# Swapping residues in a nanobody against a DinB family protein

The target is a DinB family protein from Halalkalibacter oceani: MALVPFSYARKAILQVVTSIDEDKLDFVPAGFANSIRWNVGHLLVIADRNLRHAANYQPVVPDHYTSFFDMGTAPAQWTDEPPSTADLIKYAEAQLEAVERISANGCDLPLAKTFNLRGTTFTTLSDLLGFLSYHEGLHLGACKLIKKNAGA

The starting nanobody, numbered sequentially along its chain, is: QVQLVESGGGLVQAGGSLRLSCAVSGRTFDIFFMGWFRQAPGKEREFVATIAWETGNALYADSVKGRFTISRDTAKNMVFLQMNSLKIEDTALYYCAVGEDFFPLYLFRAEEYDYWGQGTQVTVSS

The two are predicted to dock like this:
Amino acid sequence: MALVPFSYARKAILQVVTSIDEDKLDFVPAGFANSIRWNVGHLLVIADRNLRHAANYQPVVPDHYTSFFDMGTAPAQWTDEPPSTADLIKYAEAQLEAVERISANGCDLPLAKTFNLRGTTFTTLSDLLGFLSYHEGLHLGACKLIKKNAGA
Amino acid sequence: QVQLVESGGGLVQAGGSLRLSCAVSGRTFDIFFMGWFRQAPGKEREFVATIAWETGNALYADSVKGRFTISRDTAKNMVFLQMNSLKIEDTALYYCAVGEDFFPLYLFRAEEYDYWGQGTQVTVSS
């Protein structure tokens, strides 16, 4: 069950990415800290990190993505060319496929490593995917607001 | 009960330096971001700098970039603001703030920070 919200959310943000002009992916509205490109890359980095708590998950996102997209980074600080839109879509789809693979026998499976966040304990794949779907929703909302501010 | 205590403010001549400190006590939550905001008389509170607690990555307002450095000591639950090349327009009450939200949407906005200190005054004279 938890796979369905995660898959839906991932597909929704990719539709935002493919629905706007390429030159607007790097727009940072006044008062915002980041861009659509940053939000998509951030989802990949955070999901890859947190999915390492799941049994049999193999990270799919290149390690260097953290220098662009980890917590506390921003487009204004980038010194190198960021990952391309094509690569972001490729890894977003590959990550969804990896999540589908580890979910093949259901989402009630225990995590290989439990964790606690803000007083909430995450013990199953279902707990983790529910949390990641929440996280996707926050950043999908940010992407929609950035798109609106960009006139797209 | 969460408390944030700023220190290190004072009077300094233009071109001088100050180091602000902020200690967090009484917390029962994970820190995701700590930041500094400032408010000059008659102006709105404005963003200065923030640091991601886990990574140490920092973001700065354009007006202070290159002059101010935010850092943290995760073992002591402290954040610092090193302020160099101070200007008269840096005069303000400086507030420390903690963001406990895992996924803040607008790191430059005061609304994204959950706990605040009382502030420490920085006055830059000519």

Every statement about binding here rests on a prediction, with structures and outcomes alike computed rather than measured.

## F103H

Binder F103, in CDR3, rests against target L138. What happens when it becomes the smaller, more polar histidine?

The swap is predicted to be helpful, and this variant becomes the parent sequence. H103 has no consistent target partner, and binder F32 loses its contact with target M71, so the contacts do not explain the gain.

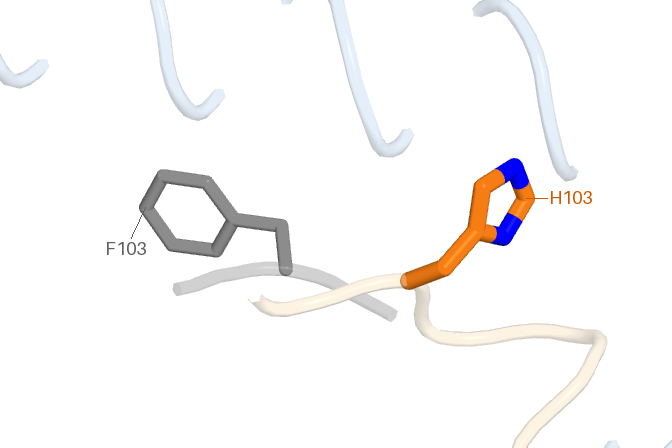
F103H is shown with the old side chain gray and the new one orange; target residues, blue in close-ups, are too distant to appear here. The close-ups each come from a single predicted structure, whose polar contacts are dashed; the text follows the consensus of the predictions, so the two can differ.

## F32G and Y106R

Binder F32 in CDR1 touches target R118, while binder Y106 in CDR3 meets the target's own F32. How does a variant with glycine and arginine in their respective places fare?

It underperforms badly in silico, and no reliable bound arrangement emerges. Losing either aromatic ring could be responsible, but the paired swaps cannot show which.

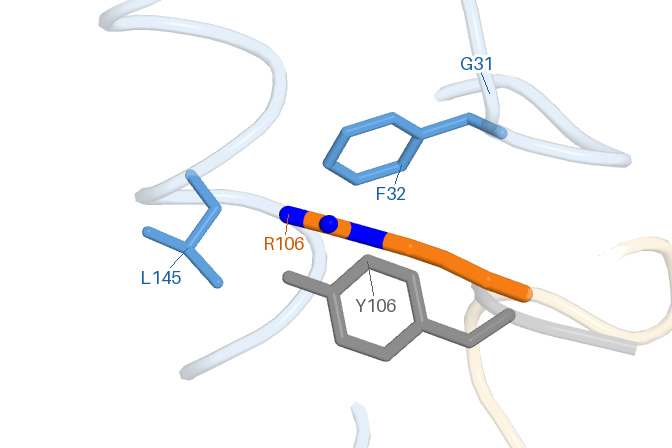
Y106R is shown beside target G31, F32 and L145.

## N57S and F108H

In CDR2, binder N57 hydrogen-bonds to the backbone of target M71 and lies against target G72; in CDR3, F108 touches target A33. What follows from serine at 57 and histidine at 108?

Predicted affinity falls steeply, and the binder's placement becomes uncertain. Serine may be too short for the hydrogen bond, or histidine too polar for its neighbour; neither effect is isolated.

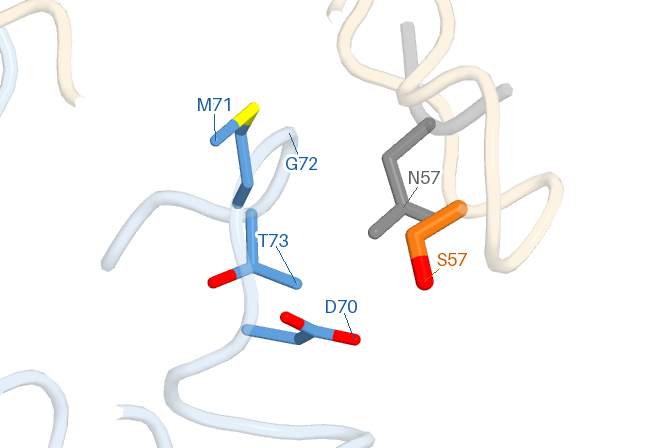
N57S appears with target D70, M71, G72 and T73.

## N57I and P104S

Binder P104 in CDR3 contacts target H139 and hydrogen-bonds through its backbone to target N34. What if it becomes serine while binder N57, the partner of target M71 and G72, becomes isoleucine?

The pair is predicted to be very damaging and yields no trustworthy complex. Isoleucine's side chain cannot hydrogen-bond, and removing proline may loosen CDR3, so either swap could be the cause.

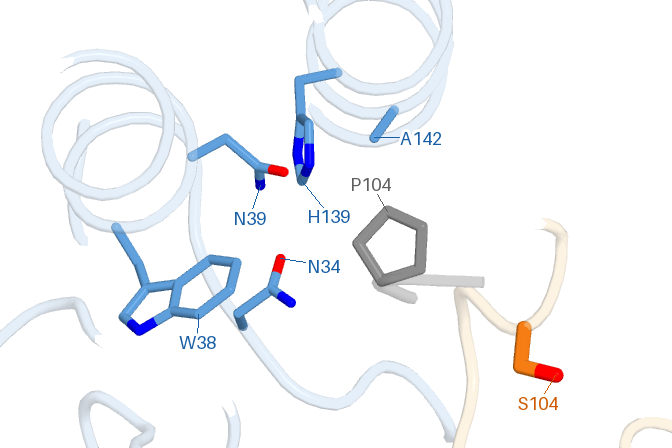
P104S is shown among target N34, W38, N39, H139 and A142.

## T55V

Binder T55 in CDR2 hydrogen-bonds to the backbone of target M71. What does valine, similar in shape but without a hydroxyl, do here?

The modelled interaction gets weaker. V55 touches target D70 and M71 but makes no hydrogen bond, and in this parent sequence the packing apparently does not compensate.

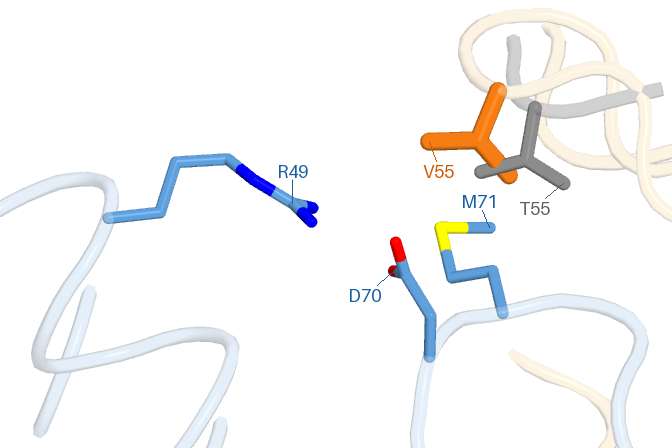
T55V is drawn with target R49, D70 and M71.

## Y106R

Binder Y106 leans on target F32. What is the effect of swapping it for arginine with nothing else changed?

Predicted affinity drops sharply, leaving no dependable binding position. A flexible, charged side chain is probably a poor substitute for a ring beside phenylalanine. This swap could account for the earlier result with binder F32G, whose own effect stays unknown.

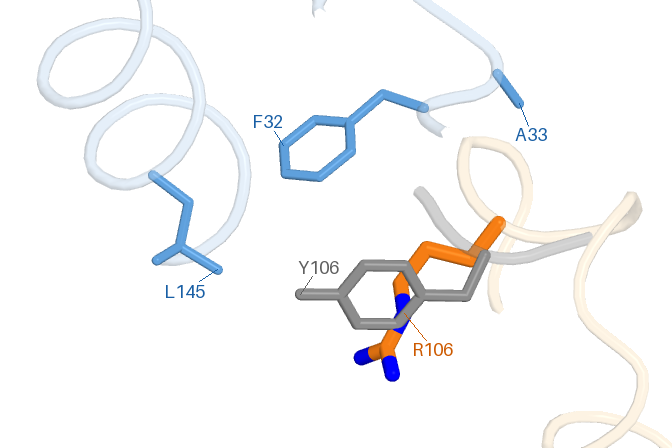
Y106R appears near target F32, A33 and L145.

## A52Y

Binder A52 in CDR2 sits against target M71. How does the much larger tyrosine compare?

It is predicted to be very harmful, and the nanobody cannot be placed with confidence. The space beside target M71 probably suits a methyl group but not an aromatic ring.

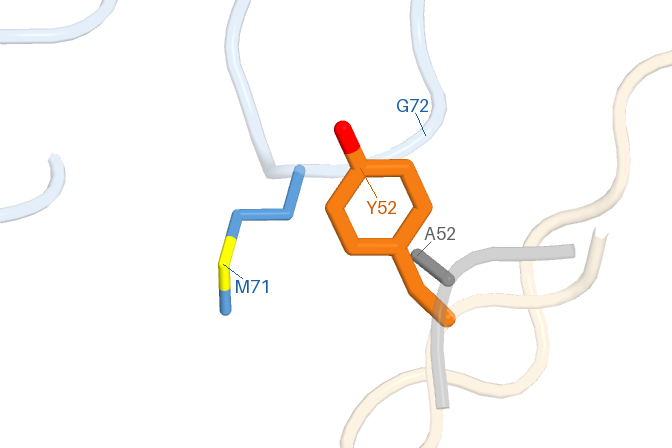
A52Y is shown with target M71 and G72.

## F108V

Binder F108 contacts target A33. What comes of valine, which is also hydrophobic but shorter and branched?

This variant underperforms in silico. V108 touches target G31, F32 and A33, and binder F102 gains target F131. However, binder L105 loses its contacts with target F32 and L145 and its backbone hydrogen bond to target A33. The ring at 108 may help hold neighbouring CDR3 residues in position.

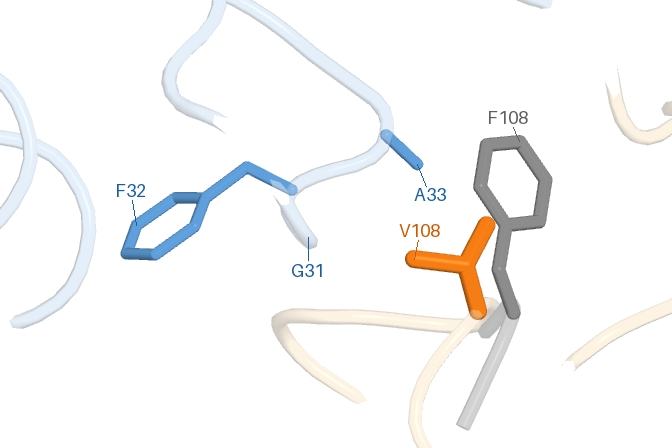
F108V is drawn beside target G31, F32 and A33.

## H103F and R109S

In the binder's CDR3, H103 has no lasting target contact and R109 only grazes target G31 and F32. What happens when 103 returns to phenylalanine and 109 becomes serine?

The modelled interaction gets stronger, and this variant becomes the parent sequence. F103 now lies against target A142 and L145, whereas it originally met L138; S109 makes no persistent contact.

Because the first swap is undone, this variant differs from the starting nanobody only by R109S, which therefore explains the gain over the start. Removing a bulky, charged residue may let CDR3 settle better against the target helix. What H103F contributes alongside S109 is not isolated.

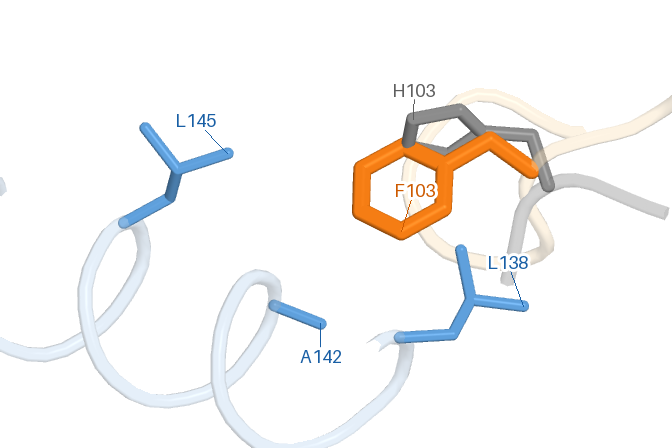
H103F is shown with target L138, A142 and L145.

## Y106G

Binder Y106 still meets target F32 in the new parent sequence. What if glycine removes the side chain altogether?

The swap is predicted to be highly damaging. G106 has no stable target contact, and binder D30, F103 and L105 lose packing against target R118, L145 and I146, respectively, although the backbone of binder A58 gains a hydrogen bond to target Q77. Since arginine also fares poorly here, the missing ring is the likeliest shared cause.

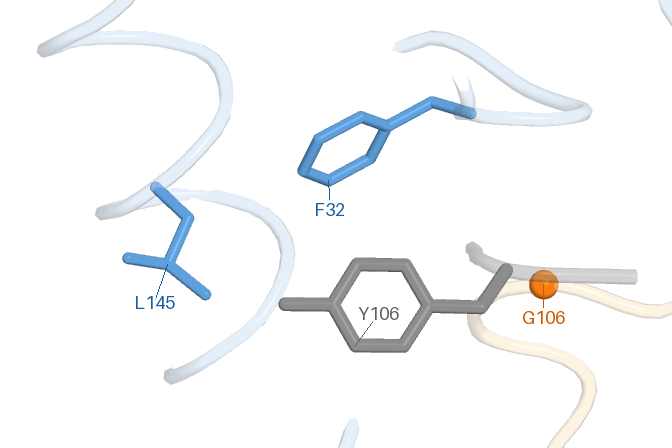
Y106G appears beside target F32 and L145.

## T55V with F103 and S109 in place

Binder T55 retains its hydrogen bond to the backbone of target M71. How does valine fare in this parent sequence?

It is predicted to be tolerated, with little change, and is not carried forward. V55 touches target M71, binder F32 gains target L117, and binder D30 loses packing against target R118. The hydroxyl's value seems to depend on the rest of the interface.

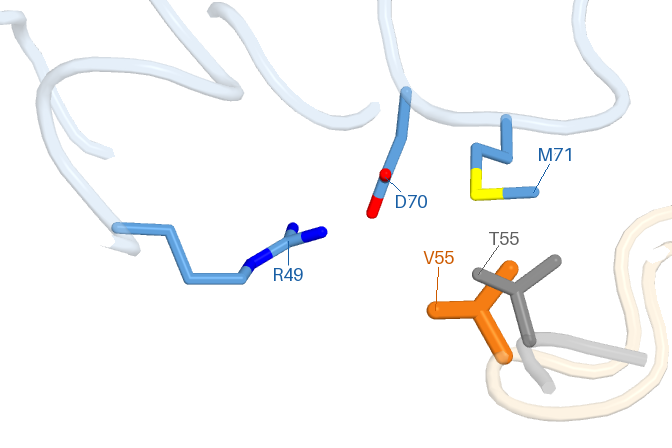
T55V is shown near target R49, D70 and M71.

## L105E

Binder L105 in CDR3 nestles among target F32, A142, L145 and I146, and shares a backbone-to-backbone hydrogen bond with target A33. What does glutamate do in its place?

Predicted affinity plunges, and no credible bound structure results. These neighbours are nonpolar, so a carboxylate would probably shed water without finding a compensating partner.

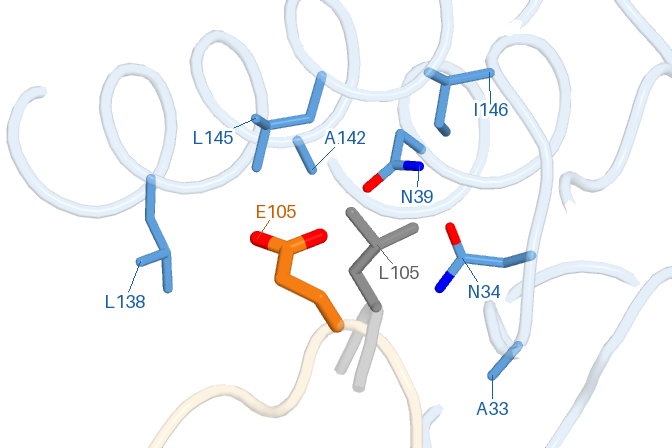
L105E is drawn among target residues including A33, A142, L145 and I146.

## N57L

Binder N57 hydrogen-bonds to the backbone of target M71 and touches target G72. What results from leucine, which is roughly the same size?

The modelled interaction becomes far weaker, with no convincing placement. Leucine lacks the amide, which suggests that polar bonding matters here. The earlier serine and isoleucine variants fit a need for asparagine's reach and polarity, though each carries a second swap.

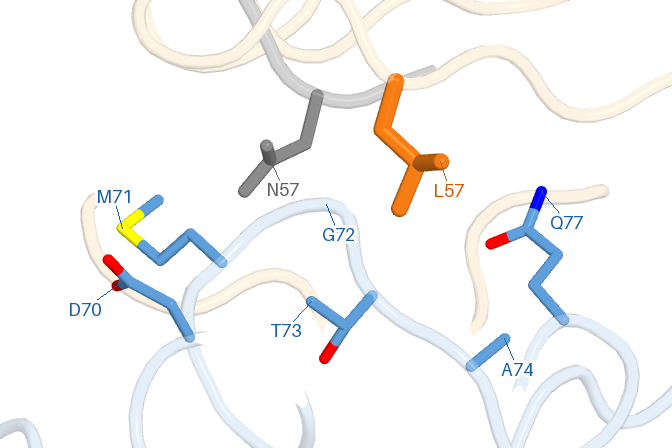
N57L appears with target D70 through A74 and Q77.

## F102I

Binder F102 in CDR3 rests on target M71. How does isoleucine, hydrophobic but not aromatic, compare?

It underperforms by a wide margin in silico. I102 meets target L117 and F131 instead, while binder F103 leaves target A142 and L145 for F131 and Y134. Binder F32 gains target L117, and binder D30 loses packing against target R118. The ring at 102 may keep CDR3 in an arrangement that these new contacts cannot match.

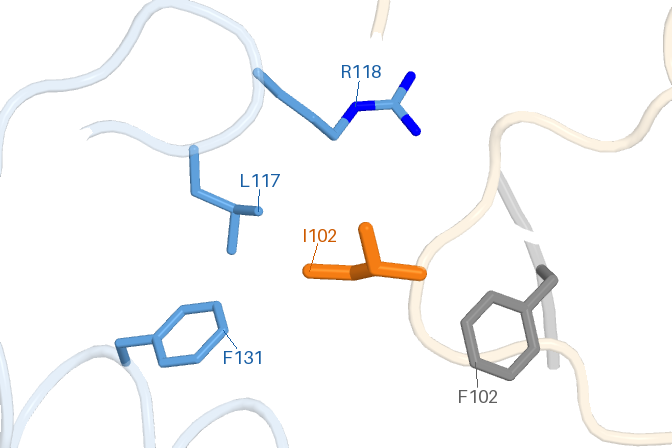
F102I is shown with target L117, R118 and F131.

## T55F

Binder T55 offers its hydroxyl to the backbone of target M71. What happens with phenylalanine there?

The swap is predicted to be severely harmful, and the bound geometry is left unresolved. Valine also lacks the hydroxyl yet is tolerated in this parent sequence, so bulk is the more likely problem.

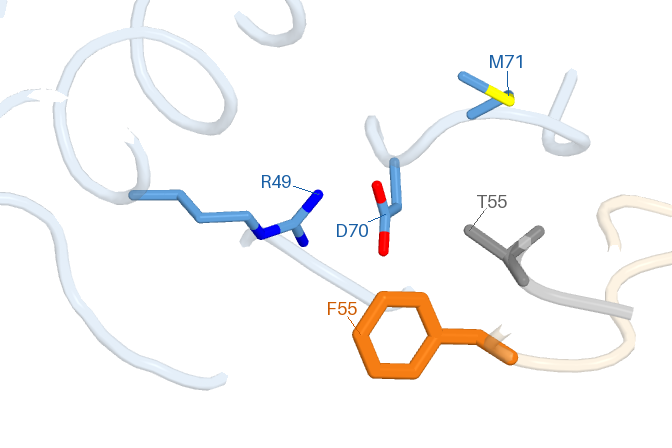
T55F is drawn beside target R49, D70 and M71.

## R109S and what the target wants

The best design overall carries R109S as its only net change: QVQLVESGGGLVQAGGSLRLSCAVSGRTFDIFFMGWFRQAPGKEREFVATIAWETGNALYADSVKGRFTISRDTAKNMVFLQMNSLKIEDTALYYCAVGEDFFPLYLFSAEEYDYWGQGTQVTVSS

It far outperforms the starting nanobody in silico, although its interface is predicted with only moderate confidence.

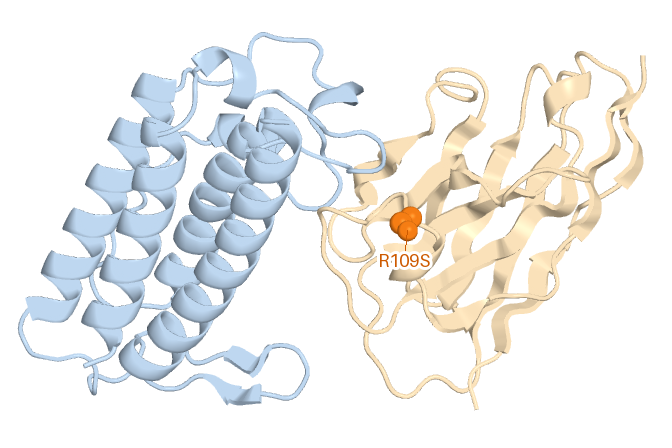
The final complex shows the target in pale blue and the binder in pale orange, with the R109S side chain as orange spheres.

The predictions favor a largely hydrophobic CDR3 spanning the target's F32–N34 loop and its helix around A142. That means leucine at binder position 105 and aromatic rings at 102, 106 and 108, with serine preferred to arginine at 109. Binder F103 and P104 both touch the helix, but the evidence for them is less clear: histidine outperforms phenylalanine at 103 when R109 is present, and P104 is never swapped alone.

At the target's M71–G72 loop, the predictions favor compact binder residues: alanine at 52, a hydrogen-bonding asparagine at 57, and threonine at 55, where valine is tolerated only in one background. Binder F32, F33 and L59 also contact this loop, and binder D30 forms a salt bridge with target R118, though none is tested individually.

The changes to avoid, by these predictions, are large rings at binder positions 52 and 55, a nonpolar residue at 57, negative charge at 105, and loss of the ring at 102, 106 or 108.